Designing a minibinder against an alanine acetyltransferase

The target is an alanine acetyltransferase from Alphaproteobacteria.

Target sequence: MIARQLTLEDCQAVADLETQLFDGRFDAADLRALLGKPAFYGAVLPAADKPTTIHAYCLAYITSMQADIIAIGTDKTKQGRGFGRIILQHLIDVTEQQNVAEITLEVAADNMPARRLYDSCGFHVSGVRKNYYYRGENRCDAVIMVRQCDSAFP

Starting binder: MFPFDLPDYSPRENGEHAMAYLEREYAGDPAFLERARRYIERAVRAAEEAAREGRPPPPYLPEEDQDPEVDRALRDYRRRALVDPPR

Backbone model:
């Protein structure tokens, strides 16, 4: 089971996962438009036995200095199997090949499983955006996590 | 990255695009717009300083300069702008 770059044929499957996980922030047309952007990088983890089935995905913007993870997700029925780590490691490998200085992401302060995953992959907390996410009528902080590529800066 | 940063624009251009969006969406709230202008100007200056030092732009301002309401509005802006960037 090998992660690979997201293509036009993956956009509907990824949009379906966005709906399942995040209330459809990006639909298939949005993803097709993103594929046309020079800095955009998407990746998917297809099922080995059915390549049209996507287990996990990530969406990122990658510049010469920084990669920003826009979204990362694993099919709810496939969580707890290490697929999130596989897709995240794929992005890390891509950014290292491109000599990107750092990778950043934002995660809800109370999402402990995601925070543990990111910490285990070398991300560290760098800051907090207060009351950044909605929880119904309440708010939740976003934690900013950063992974440095040591060879990118003196 | 700040909530309004897009990769193909300078920090100043990103700030101008974000401010134009907020002026349209929050036209009836001048107090909010004044706070947003100050926030965006601080964020642009921080990103310009980082660029001069060869560093990535910071993703947030110091705690005393943060504005959660502006941050949330700029997150909404960025989601749209990633797909359909301003001219």
């Amino acid at each position: 089971m090998i992660a690979r770059q997201l293509t036009l044929e993956d956009c509907q499957a990824v949009a379906d996962l966005e709906t399942q996980l995040f209330d459809g922030r990006f639909d298939a047309a949005d993803l097709r438009a993103l594929l046309g952007k020079p800095a955009f990088y998407g990746a998917v983890l297809p099922a080995a036995d059915k390549p049209t089935t996507i287990h996990a995905y990530c969406l990122a913007y990658i510049t010469s200095m920084q990669a920003d993870i826009i979204a990362i997700g694993t099919d709810k029925t496939k969580q707890g199997r290490g697929f999130g780590r596989i897709i995240l490691q794929h992005l890390i490998d891509v950014t290292e090949q491109q000599n990107v200085a750092e990778i950043t992401l934002e995660v809800a302060a109370d999402n402990m499983p995601a925070r543990r995953l990111y910490d285990s992959c070398g991300f560290h907390v760098s800051g907090v955006r207060k009351n950044y996410y909605y929880r119904g009528e309440n708010r939740c902080d976003a934690v900013i996590m950063v992974r440095q590529c040591d060879s990118a800066f003196p | 990255m700040f909530p309004f940063d897009l990769p193909d624009y300078s920090p100043r251009e990103n700030g101008e695009h974000a401010m134009a969006y907020l002026e349209r969406e929050y036209a009836g709230d001048p107090a909010f717009l004044e706070r947003a202008r100050r926030y965006i100007e601080r964020a642009v200056r921080a990103a310009e300083e980082a660029a001069r030092e060869g560093r990535p732009p910071p993703p947030y301002l110091p705690e005393e300069d943060q504005d959660p309401e502006v941050d949330r509005a700029l997150r909404d802006y960025r989601r749209r702008a990633l797909v359909d960037p301003p001219r």

All structures and binding effects here are predictions from computer-built interfaces, not measurements.

1. Q: In the binder's third helix, Asp71 rests against target Tyr132 and Arg78 forms a salt bridge with target Asp68. What happens with Asp71→Val and Arg78→Tyr?

A: The pair is expected to reduce affinity sharply, and the binder can no longer be placed reliably. Neither new side chain is charged, so losing the salt bridge may contribute, but the substitutions cannot be judged separately. The starting design remains the parent.

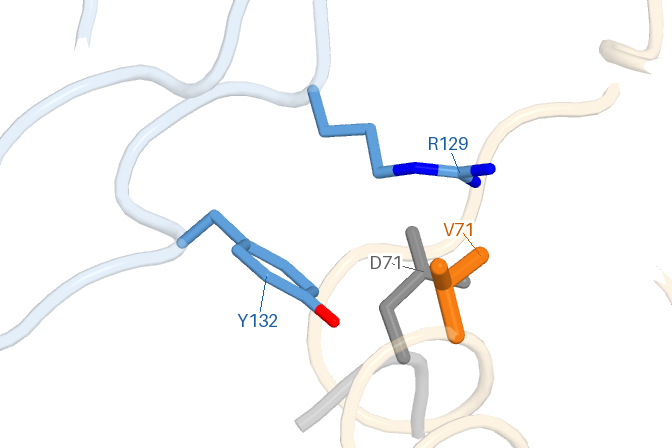
Asp71→Val beside target Arg129 and Tyr132, with the old side chain gray, the new one orange and target residues blue. Dashes in these pictures mark polar contacts in a single prediction; some don't hold up in repeat predictions, and the text doesn't count them.

2. Q: In the binder's loops, Pro3 lies against target Arg129 and Gln66 hydrogen-bonds to the backbone of target Val128. How do Pro3→Val and Gln66→Pro fare?

A: They are expected to reduce affinity, and no dependable binding arrangement emerges. Proline cannot donate a hydrogen bond, and moving it from one loop to another could reshape both. The parent stays.

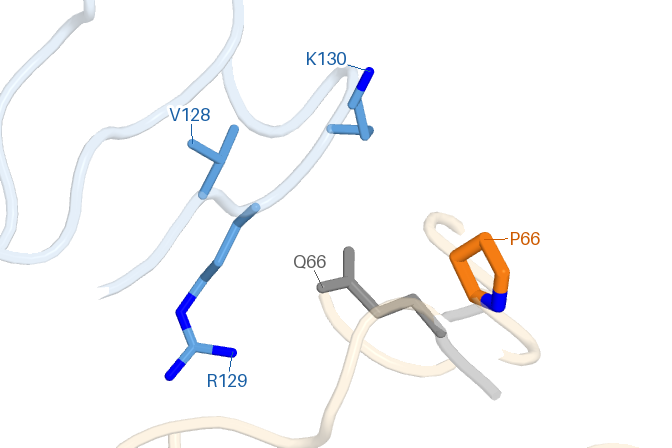
Gln66→Pro with target Val128, Arg129 and Lys130.

3. Q: Binder Glu63, in a loop, pairs with target Lys130, as binder Arg78 does with target Asp68. What follows from Glu63→Asp and Arg78→Phe?

A: Predicted affinity falls, so both are dropped. Asp63, perhaps too short, finds no stable partner, and Phe78 leans on target Tyr61. Binder Asp71 gains a salt bridge to target Arg129, but this apparently cannot offset the lost charge pairs and other contacts.

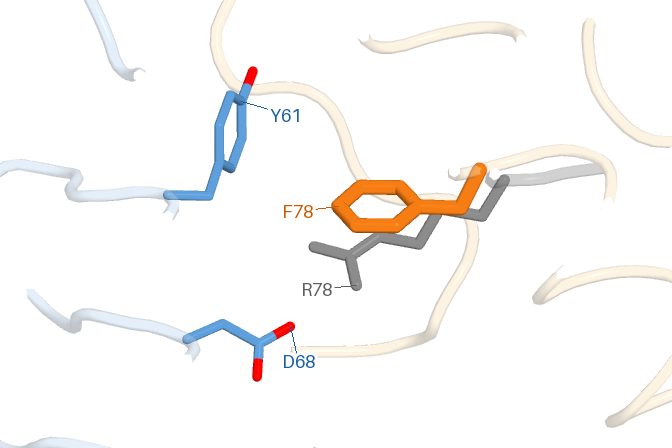
Arg78→Phe with target Tyr61 and Asp68.

4. Q: Leu82, late in the binder's third helix, touches target Tyr61 and Ile70, and its backbone hydrogen-bonds to that tyrosine. What does Leu82→Ile do?

A: It is expected to leave affinity about unchanged, and the parent keeps leucine. Ile82 retains only the packing against Tyr61, which suggests some latitude in the shape of this hydrophobic side chain.

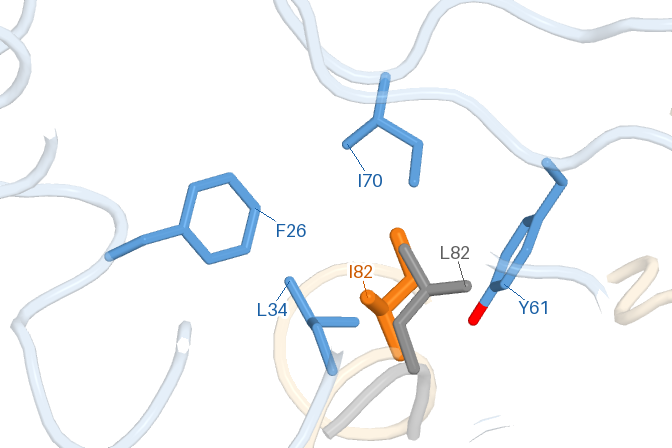
Leu82→Ile with target Phe26, Leu34, Tyr61 and Ile70.

5. Q: In the same helix, binder Arg75 lies against target Tyr132 and hydrogen-bonds to its backbone. What is the effect of Arg75→Tyr?

A: This substitution is expected to reduce affinity and is not kept. Tyr75 still touches Tyr132 but lacks the hydrogen bond, while binder Arg72 loses its hold on target Asn131 and Tyr132. Arginine's long reach and hydrogen-bond donors probably suit this loop better than a rigid ring.

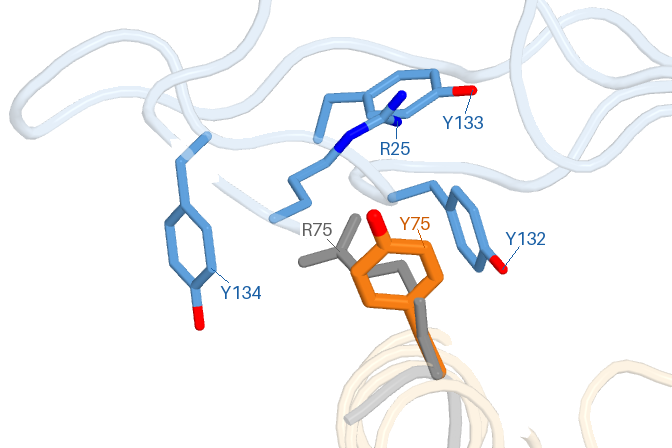
Arg75→Tyr with target Arg25, Tyr132, Tyr133 and Tyr134.

6. Q: One turn along, binder Arg79 sits against target Arg25. How does Arg79→His compare?

A: Predicted affinity holds steady, and the parent is retained. His79 touches target Arg25 and Phe26. A mostly neutral ring seems reasonable beside a positive charge and an aromatic group, yet brings no clear advantage.

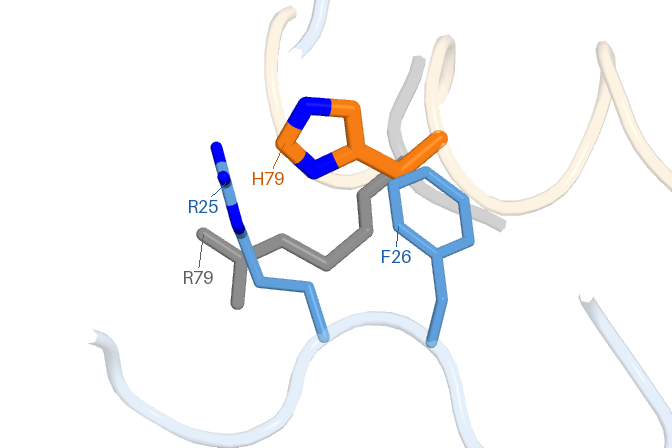
Arg79→His with target Arg25 and Phe26.

7. Q: Near opposite ends of the binder's third helix, Pro68 touches target Lys130 and Val83 nestles against target Phe26, Asp30 and Leu34. What comes of Pro68→Asn and Val83→Lys?

A: A large drop in affinity is predicted, with no trustworthy placement of the binder. Lysine may be poorly suited to a partly hydrophobic patch, or the helix may depend on proline near its start. Both substitutions are discarded.

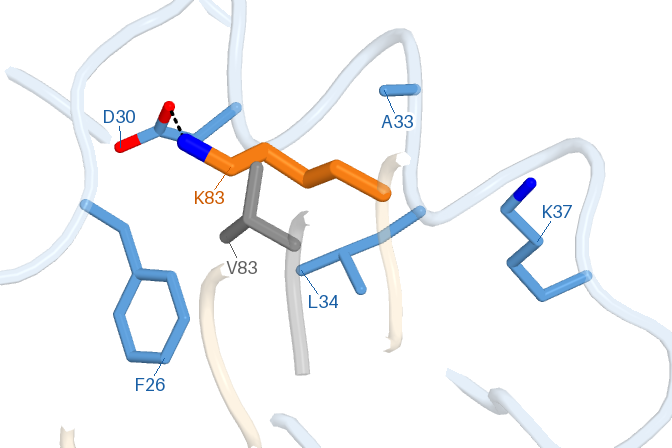
Val83→Lys with target Phe26, Asp30, Ala33, Leu34 and Lys37.

8. Q: Binder Pro3 contacts target Arg129, while Ala51, in the binder's second helix, has no lasting target contact. What about Pro3→Asn with Ala51→Leu?

A: Together they are expected to enhance affinity, and this design becomes the parent. Asn3 stays against Arg129 and adds a hydrogen bond to target Tyr132, while the longer Leu51 reaches target Met65. Binder Asp71 also pairs with Arg129, and binder Met1 shifts from that arginine to target Gln66. Either the polar or the hydrophobic addition could account for the gain.

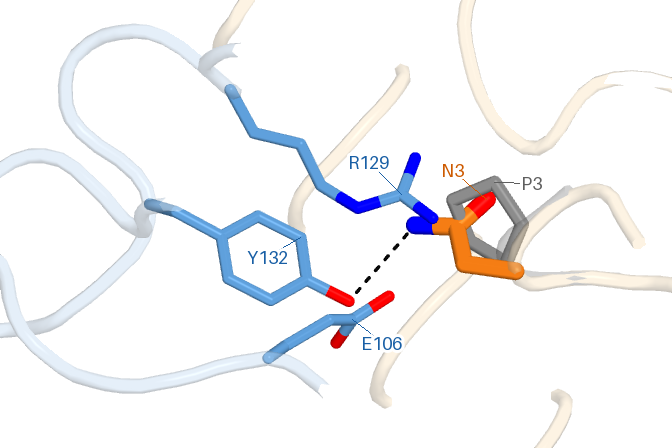
Pro3→Asn with target Glu106, Arg129 and Tyr132.

9. Q: Asp5, in the binder's opening loop, makes no consistent contact with the target. Does Asp5→Met matter?

A: Affinity is expected to stay much the same, so the parent stands. Met5 finds no partner either, which probably explains the indifference, although binder Met1 loses a backbone hydrogen bond to target Gln66.

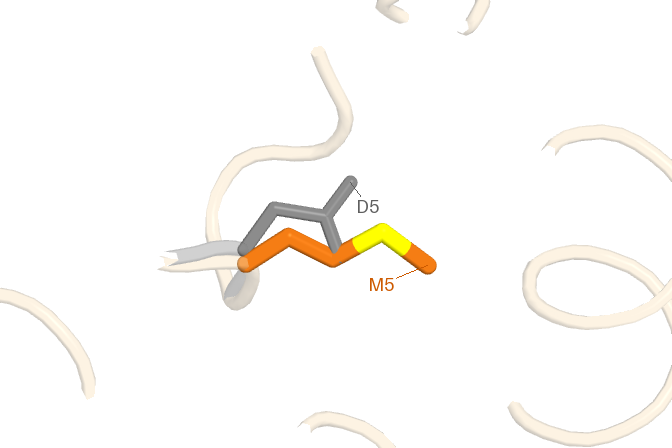
Asp5→Met, with no target residue close enough to draw.

10. Q: Binder Pro59, in a loop, rests on target Ile144, and its backbone hydrogen-bonds to target Arg129. What does Pro59→His bring?

A: It is expected to enhance affinity and is carried forward. His59 keeps those contacts, lies against target Thr104, and hydrogen-bonds to both that threonine and target Glu102. The likely reason is that its ring can cover the hydrophobic surface while engaging polar strand residues that proline's side chain cannot bond to.

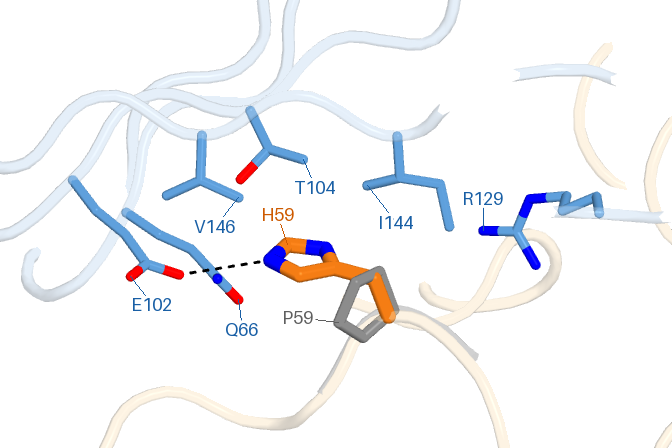
Pro59→His with target Gln66, Glu102, Thr104, Arg129, Ile144 and Val146.

11. Q: Binder Glu16, in the first helix, has no regular target partner. Binder Tyr60, in a loop, touches target Ser126, Gly127 and Ile144 and hydrogen-bonds to the serine's backbone. How do Glu16→Arg and Tyr60→His turn out?

A: Predicted affinity rises, and both join the parent. His60 preserves tyrosine's contacts and adds a hydrogen bond to the Ser126 side chain, though binder Gln66 lets go of target Val128. The smaller ring may fit this strand better. Arg16 makes no steady contact, but could act through overall charge or folding, so the credit cannot be assigned.

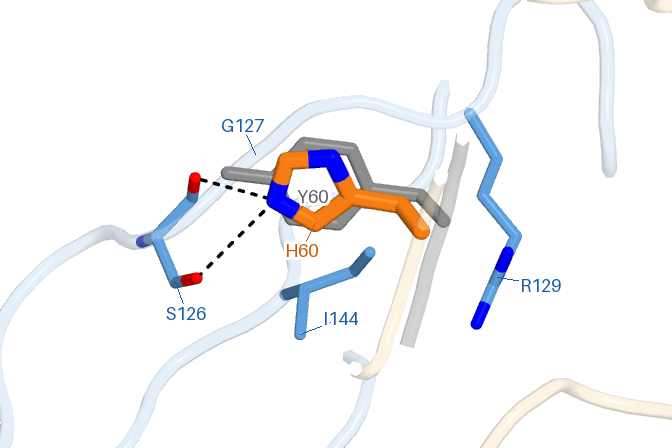
Tyr60→His with target Ser126, Gly127, Arg129 and Ile144.

12. Q: Neither Asp5 nor Tyr9 in the binder's opening loop engages the target consistently. What results from Asp5→Met and Tyr9→Gly?

A: No appreciable change in affinity is expected, and neither is adopted. Both positions remain unengaged. Binder Arg79 gains contact with target Phe26, while binder His60 loses its bond to the side chain of target Ser126, hinting that this bond is dispensable.

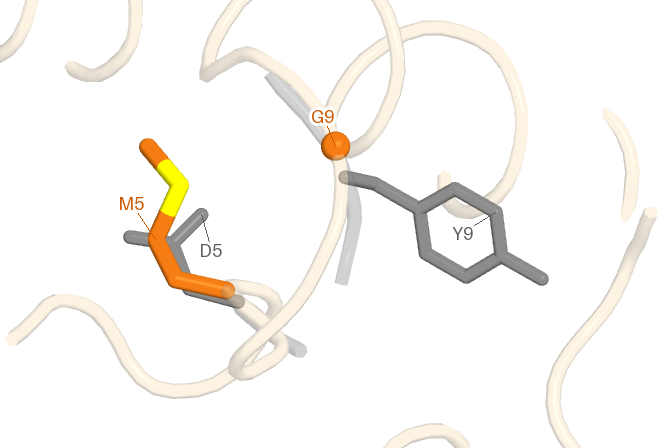
Asp5→Met and Tyr9→Gly, with no target residue within drawing range.

13. Q: Ser10, in the same binder loop, also lacks a stable target contact. What if Asp5→Met comes with Ser10→Asn?

A: The design is predicted to bind about as well as the parent, which stays. Neither new residue settles on the target. Hydrogen bonds from binder His60 to the target Ser126 side chain and from binder Leu82 to target Tyr61 disappear, apparently at little cost.

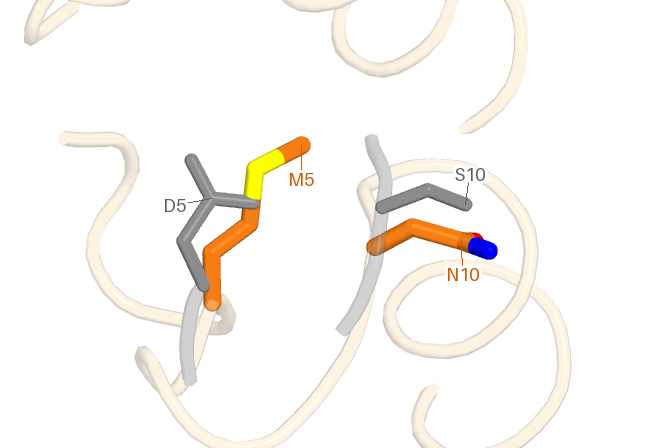
Asp5→Met and Ser10→Asn, with no target residue near enough to show.

14. Q: Asn14, in the binder's first helix, has no persistent contact with the target. What does Asn14→Gln change?

A: It is expected to reduce affinity greatly and is rejected. Gln14 has no target partner either, so its own contacts offer no explanation. However, binder Asn3 leaves target Arg129 and Tyr132 for target Asp68, binder Met1 loses its bond to target Gln66, and binder Asp5 approaches the like-charged Asp68. Asn14 may help position the opening loop.

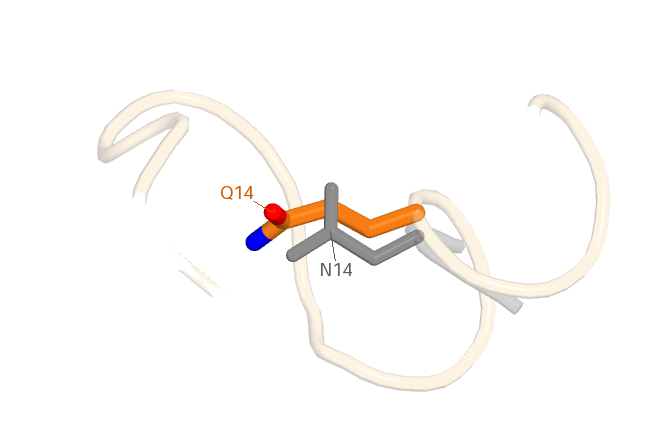
Asn14→Gln, with no nearby target residue to draw.

15. Q: Binder Tyr9, in the opening loop, and binder Glu25, in the first helix, both lack steady target contacts. Where do Tyr9→Gly and Glu25→Arg lead?

A: Predicted affinity drops steeply, and the parent is kept. Neither new residue engages the target, but binder Met1 and Asn3 again lose their holds, and binder Arg78 nears the positive target Arg129. Since Gly9 was tolerated alongside Met5, suspicion falls on the charge reversal, though it was not tested alone.

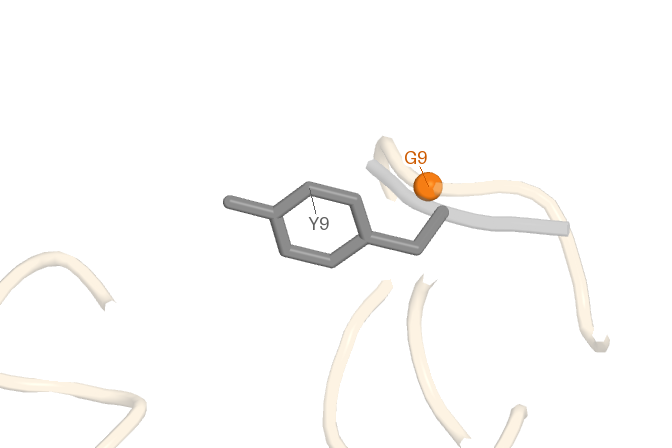
Tyr9→Gly, with no target residue close enough to appear.

The best design is the parent from trial 11, carrying Pro3→Asn, Glu16→Arg, Ala51→Leu, Pro59→His and Tyr60→His. It has a confidently modelled interface and is expected to bind much more strongly than the starting design.

Final binder: MFNFDLPDYSPRENGRHAMAYLEREYAGDPAFLERARRYIERAVRAAEEALREGRPPPHHLPEEDQDPEVDRALRDYRRRALVDPPR

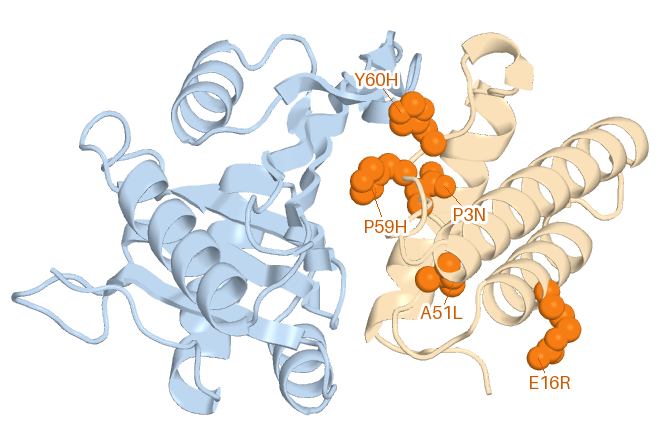
The final complex, with the target pale blue, the binder pale orange and side chains that differ from the start as orange spheres.

What does this target want? The predictions favor a polar ring at binder position 59, bonding to target Glu102 and Thr104 while covering Ile144. That is the only gain traced to a single substitution. With less certainty, they favor binder His60 beside target Ser126, Asn3 at target Arg129 and Tyr132, and hydrophobic Leu51 against target Met65.

Along the binder's third helix, they favor keeping Asp71 opposite target Arg129, Arg72 and Arg75 on the loop around target Tyr132, and Arg78 opposite target Asp68. Hydrophobic side chains at binder positions 82 and 83 suit target Tyr61 and Phe26, respectively, while positions 5 and 79 appear tolerant.

The predictions argue against tyrosine at binder position 75 and, from paired substitutions only, against aromatics at 78, proline at 66, lysine at 83 and arginine at 25. They also favor preserving binder Asn14: even a conservative change away from the interface can carry a large predicted cost.